# Substitutions in a minibinder against guanylate kinase

The binder covered an exposed β-strand of guanylate kinase from the Parcubacteria group, together with the neighbouring C-terminal helix and a hydrophobic patch bordered by loops and charged side chains. All structures and binding effects described here were computed, not observed in experiments.

Target sequence: MSKRQPKVFVISGPSRAGKDAITSGLLRKRSLNLAKVVTATSRPRRNDEVEGKHYYFLTPEEFKNKIDEGYFLEWAILRGGKYFGTPIEEFDRICARNKNVIMNIDVQGAKRLSRLRDDLVKIFIKPDSFDHVEKRMHEAGFGASEIKARLADAKRELGEAKNYDYTVVNYEGRLDETIAAVAEIIKKETNL

Starting binder, 63 residues: MEVYEAKGAVVIARKRGPKSPEERIEMARELLEILLEYLRTGKGTPAFKIFLARQIISELSAI

The predicted pose of the binder on its target:
């Protein structure tokens, strides 16, 4: 249907798969005609972040109340108890711009969104190696039990890849190739 | 399922078929139950209720 519904791309995958860097790279490719949906979070704003650009920053209480009020199109709870979600009015606002839409969201949120719509182009970013992920966790000083829990989360999240239209492997040191591959998928799906 | 290289990256593409009529009915039923709960309790924003109604219509119209 060629209504005012743009093509909606979902970028998801396990934590540390490179989703943010890939999304940023895609947005710089003007020919893709992409607009990013800004999400909300209950984590504290960092000094280099701007309200309404990187996130809408809410307290955990505000976030929970807005979940109950049906404010979010999708939402997720990440490790550490931090909420992330897409305000439905923000999604509608971006869709009204007659641009292709890119959503960078957690697999929990993508699953919730998939229950609500069937017109998504879902792209799963797979890390190149869980051995590399585990090694970096050890180097960052995470304890053995936390690493085990985070790896279990990542393996469970990888199990969601079968529910996606595309899986793209992001090899360490080859980010530009990954971005180019996802760009080719977007061009194919939009006939650019 | 198709596996290929694009721009040096490995891509796995999965056949994307339309939902069956049965799948569309089930999705519409689930969405309707969600909408009815929001209507019964008075919770939810008008925008979200309208979004749910539109999705229900979209699913049923595609049968």

The binder's second strand paired with the target backbone at Asp165, Thr167 and Val169, while its helices lay against target Leu73, Ile88 and Leu116. Each variant was made from the best design so far, the incumbent, and its substitutions were carried forward only if it ranked higher.

1. K19H replaced a binder loop lysine that packed against target Asp118 and formed a salt bridge with it. It yielded a binder predicted to grip the target less firmly than the incumbent. His19 could not be placed reliably, which left the cause uncertain.

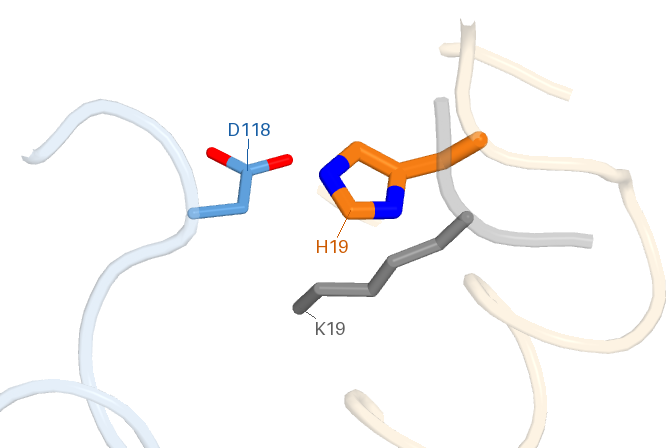
K19H beside target Asp118, with the old side chain in gray, the new one in orange and the target in blue. Only one of the repeated predictions is pictured each time, with dashes for its possible hydrogen bonds; the text counts only contacts that most of the models share.

2. R14Y replaced a second-strand arginine that touched target Lys162, paired with the Asp165 backbone, and hydrogen-bonded to Thr167 and the Ala161 backbone. In silico, the substitution lowered affinity. No dependable pose emerged for Tyr14, but a rigid ring may have been unable to reproduce arginine's polar contacts.

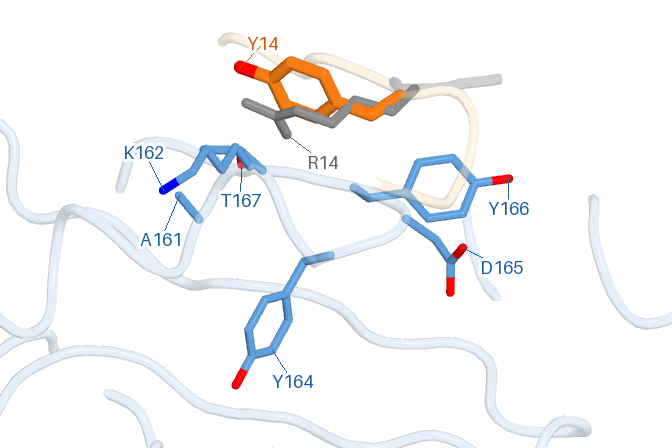
R14Y with target Ala161, Lys162, Asp165 and Thr167.

3. E59Q changed a second-helix glutamate that lay close to the like charge of target Asp118. The computed verdict was beneficial, and the variant became the incumbent. Gln59 hydrogen-bonded to Asp118, so an amide of similar size had probably turned a repulsion into an attraction.

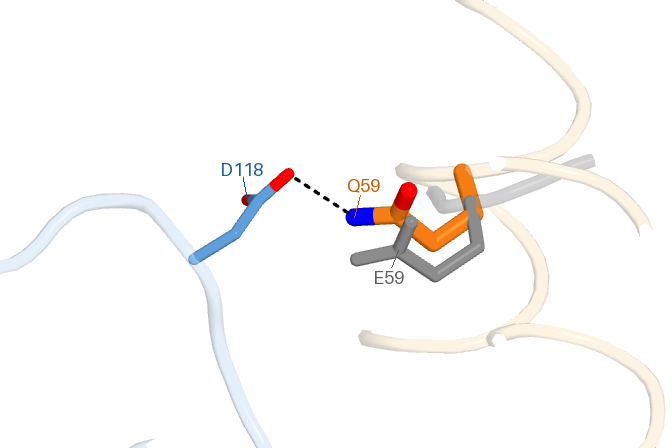
E59Q beside target Asp118.

4. F51Y added a hydroxyl to a second-helix ring that rested on target Leu73 and Leu116. The modelled association improved, and the substitution was kept. Tyr51 retained those contacts, touched target Ile88 and hydrogen-bonded to Arg117, while binder Thr45 gained a hydrogen bond to the target Gly70 backbone. Tyrosine apparently suited a hydrophobic patch with a polar rim.

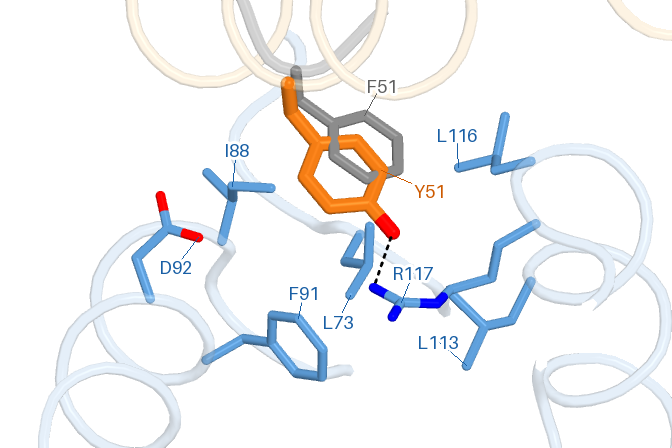
F51Y among target Leu73, Ile88, Leu116 and Arg117.

5. A6L enlarged a first-strand alanine in contact with target Ala181. Compared with the incumbent, the variant showed essentially no change in predicted affinity. Leu6 also reached target Glu184, but a hydrophobic contact with a charged residue probably offered little.

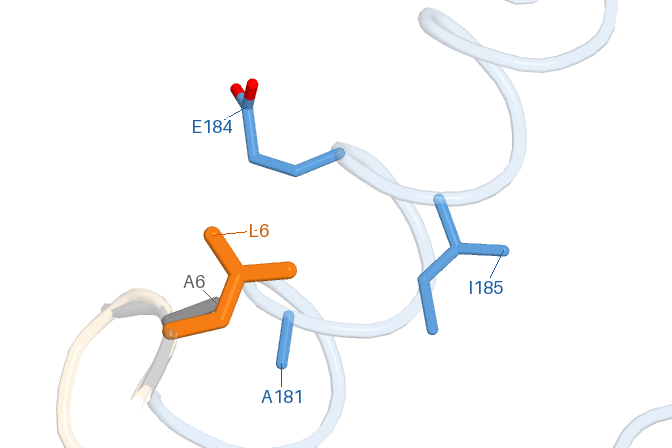
A6L with target Ala181, Glu184 and Ile185.

6. T45L replaced a loop threonine that packed against target Glu69 and hydrogen-bonded to the backbones of Glu69 and Gly70. Predicted binding was sharply down. The placement of Leu45 was unreliable, although the loop may have needed a smaller or more polar residue so near the target backbone.

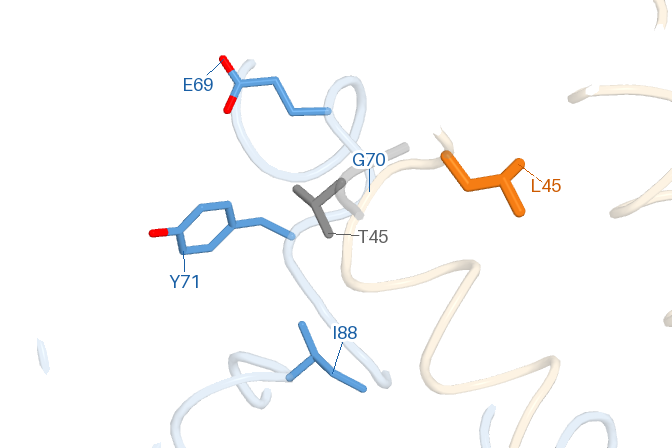
T45L laid onto the earlier design's pose, with target Glu69, Gly70, Tyr71 and Ile88.

7. V10L lengthened a second-strand valine that paired with the backbone of target Val169 and touched both Val169 and Tyr171. The resulting binder was expected to grip about as firmly as the incumbent. Leu10 lost Tyr171 but kept its interactions with Val169, suggesting that the Tyr171 contact was dispensable.

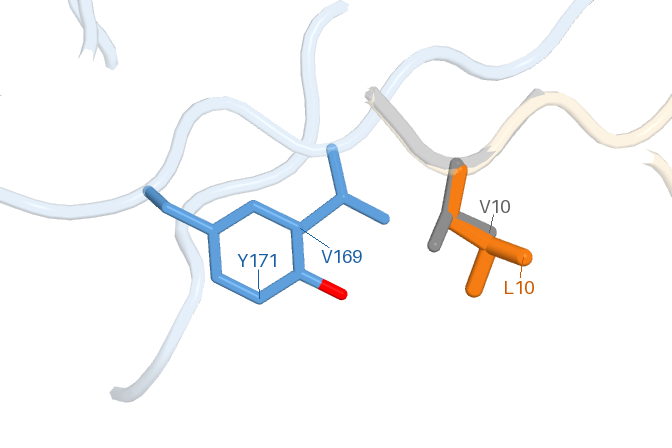
V10L beside target Val169 and Tyr171.

8. I34V shortened a first-helix isoleucine that only grazed target Arg115 and Leu116. Calculation indicated lower affinity. Val34 made no persistent target contact, and binder Thr45 lost its bond to target Gly70. The missing carbon may have supported packing around the interface.

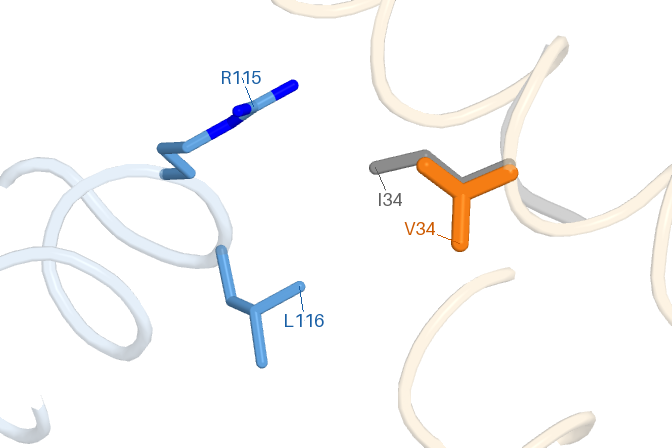
I34V near target Arg115 and Leu116.

9. K19L replaced the loop lysine, which by now lay against target Asp118 without a salt bridge. The substitution was predicted to be beneficial and was retained. Leu19 still touched Asp118, and binder Lys15 gained contacts with target Asp165 and Glu189. Leucine may have settled the loop in a way that histidine, tried in a different background, had not.

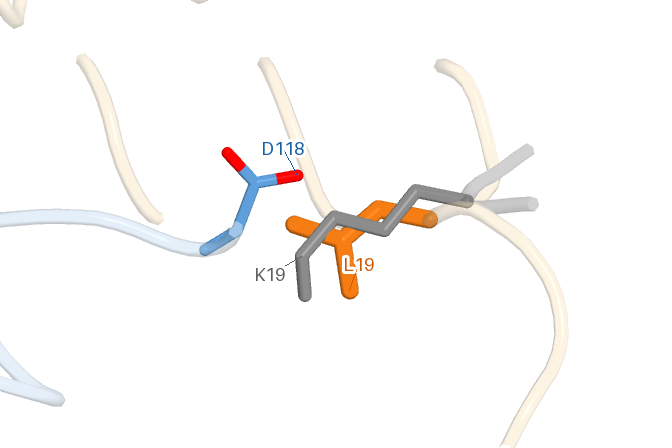
K19L beside target Asp118.

10. K7F replaced a loop lysine lying across target Ala180, Ala181 and Glu184. The modelled association seemed to hold, and the incumbent stayed. Phe7 touched Ala180 and Glu184 but not Ala181; this helix surface apparently had no preference for an aromatic ring.

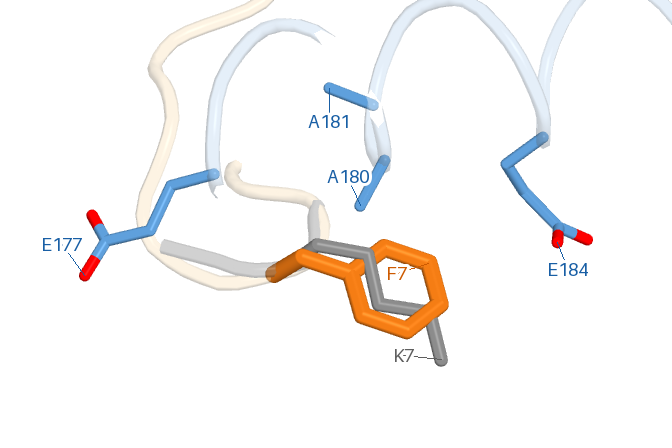
K7F with target Glu177, Ala180, Ala181 and Glu184.

11. Q59R put a positive charge in place of the glutamine hydrogen-bonded to target Asp118. Against the incumbent, the variant showed a large loss of predicted affinity. Yet Arg59 formed a salt bridge with Asp118, packed against target Arg117 and bonded to the Leu116 backbone. Although binder Thr45 lost its bond to target Gly70, the contacts did not explain so large a fall.

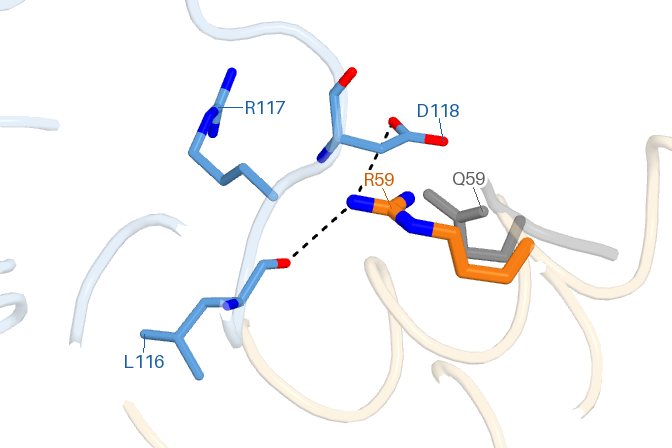
Q59R with target Leu116, Arg117 and Asp118.

12. I12S replaced a second-strand isoleucine that packed against target Thr167 and paired with its backbone. Predicted binding was roughly flat. Ser12 kept only the backbone pairing, which was therefore probably the more important interaction.

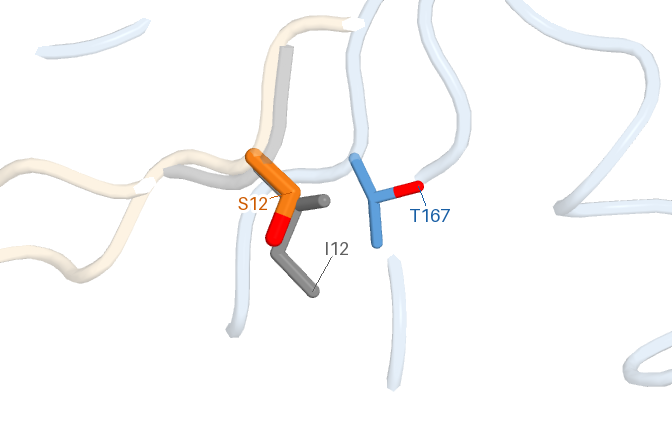
I12S beside target Thr167.

13. V10K/F48M changed both the strand valine paired with target Val169 and a second-helix phenylalanine then touching target Gly70 and Leu116. The pair yielded a binder predicted to grip more firmly, and both were carried forward. Lys10 preserved the Val169 interactions, and Met48 lay against Gly70 and Ile88. Binder Glu30 gained a salt bridge to target Arg115, while binder Thr45 lost its bond to Gly70. Flexible methionine may have fitted better, but neither substitution was tested alone.

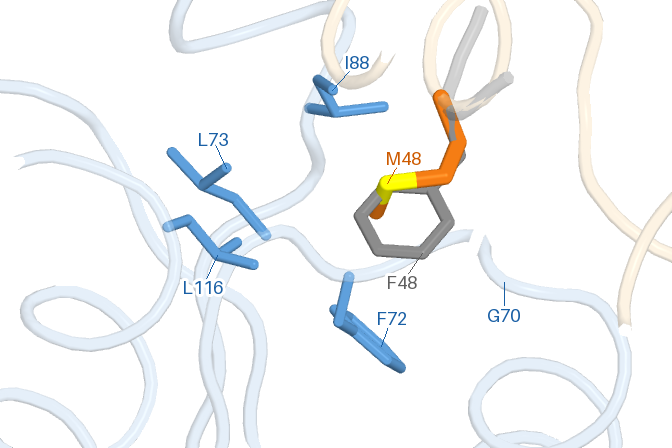
F48M with target Gly70, Ile88 and Leu116.

14. Q59Y exchanged the glutamine bonded to target Asp118 for an aromatic residue. In silico, affinity fell. Tyr59 packed against Asp118 and bonded to its backbone. Despite new hydrogen bonds elsewhere, binder Met27 left target Leu116, Arg117 and Asp118 for Arg115, suggesting that this position had little room for a residue as large as tyrosine or arginine.

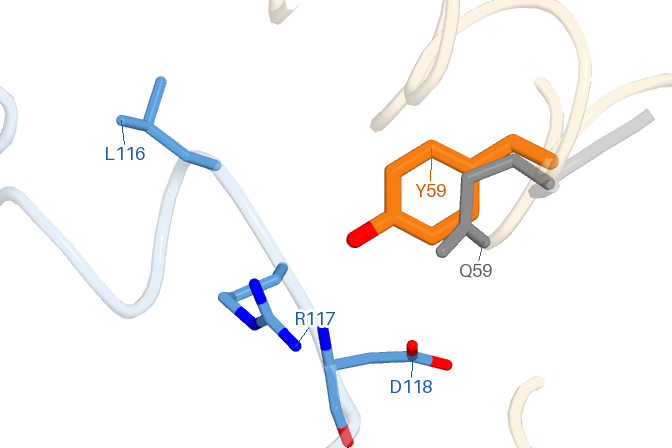
Q59Y with target Leu116, Arg117 and Asp118.

15. A6Y/Y51R replaced the alanine on target Ala181 and the tyrosine that contacted target Leu73, Ile88, Leu116 and Arg117. The computed verdict was strongly detrimental. Tyr6 took over the contacts of binder Lys7 with the target helix. Arg51 formed a salt bridge with target Asp92, but lost Leu73 and Leu116 and sat near the positive Arg117. Lost packing and repulsion were plausible causes, though Tyr6 may have contributed.

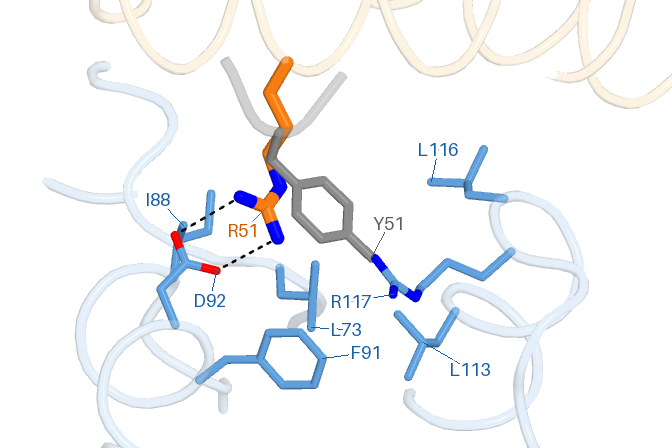
Y51R among target Leu73, Ile88, Asp92, Leu116 and Arg117.

16. A9H/Y38K changed a second-strand alanine that lightly brushed the target's strand and C-terminal helix, and a first-helix tyrosine resting on target Gly70. The modelled association deteriorated. His9 touched target Tyr171, Arg174, Glu177 and Ala181 and hydrogen-bonded to Thr178, but Lys38 had no lasting contact and binder Glu30 lost its bridge to target Arg115. These losses, or crowding by histidine, may have outweighed the gains.

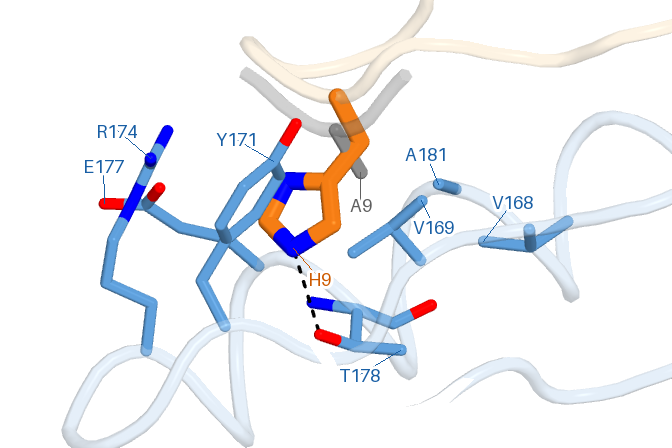
A9H among target Tyr171, Arg174, Glu177, Thr178 and Ala181.

17. M27E/T45S replaced a first-helix methionine lying on target Leu116, Arg117 and Asp118, and the loop threonine that paired with target Glu69 and touched Tyr71. Relative to the incumbent, predicted affinity dropped steeply. Glu27 only skimmed target Arg115, and Ser45 traded threonine's contacts for a bond to the Gly70 backbone. An acid near Asp118 was probably unfavorable, and serine may have lacked threonine's shape, but the effects could not be separated.

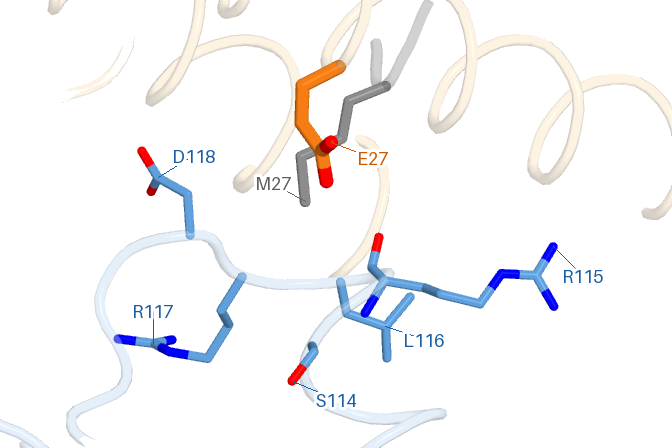
M27E with target Arg115, Leu116, Arg117 and Asp118.

The best design was variant 13, which carried V10K/K19L/F48M/F51Y/E59Q. It was predicted to bind far better than the starting binder, with a confidently modelled interface.

Final sequence: MEVYEAKGAKVIARKRGPLSPEERIEMARELLEILLEYLRTGKGTPAMKIYLARQIISQLSAI

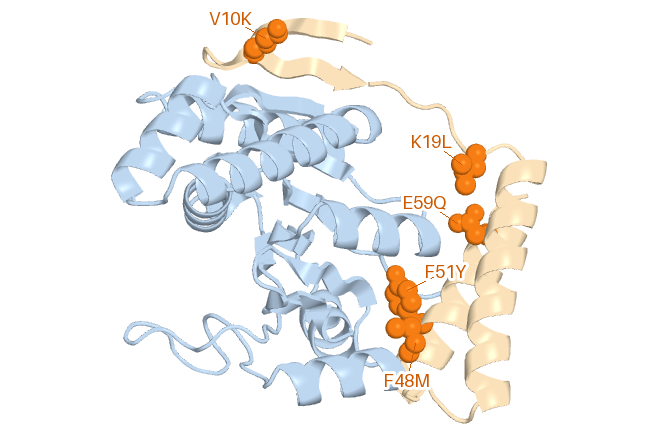
The final complex, with the target in pale blue, the binder in pale orange and the side chains that differ from the start as orange spheres.

The predictions favored a binder whose residues 10, 12 and 14 paired with the target strand and whose Gly44 and Thr45 held the backbone of target Glu69. Binder positions 10 and 12 tolerated other side chains, whereas Arg14, Ile34 and Thr45 were best left alone. Over the target's hydrophobic patch, the preferred design placed the nonpolar Met27, Leu31 and Met48, along with Tyr51, whose hydroxyl could reach the polar rim. Around target Asp118, it combined a salt bridge from Arg24 with leucine at 19 and a neutral, medium-sized hydrogen-bond donor at 59.

The predictions disfavored charge or bulk at binder position 59 and, on the weaker evidence of paired substitutions, charge at 27, 38 and 51. More hydrophobic residues at 6 and 7 brought no benefit, and variants that gained salt bridges or packing could still rank well below the incumbent.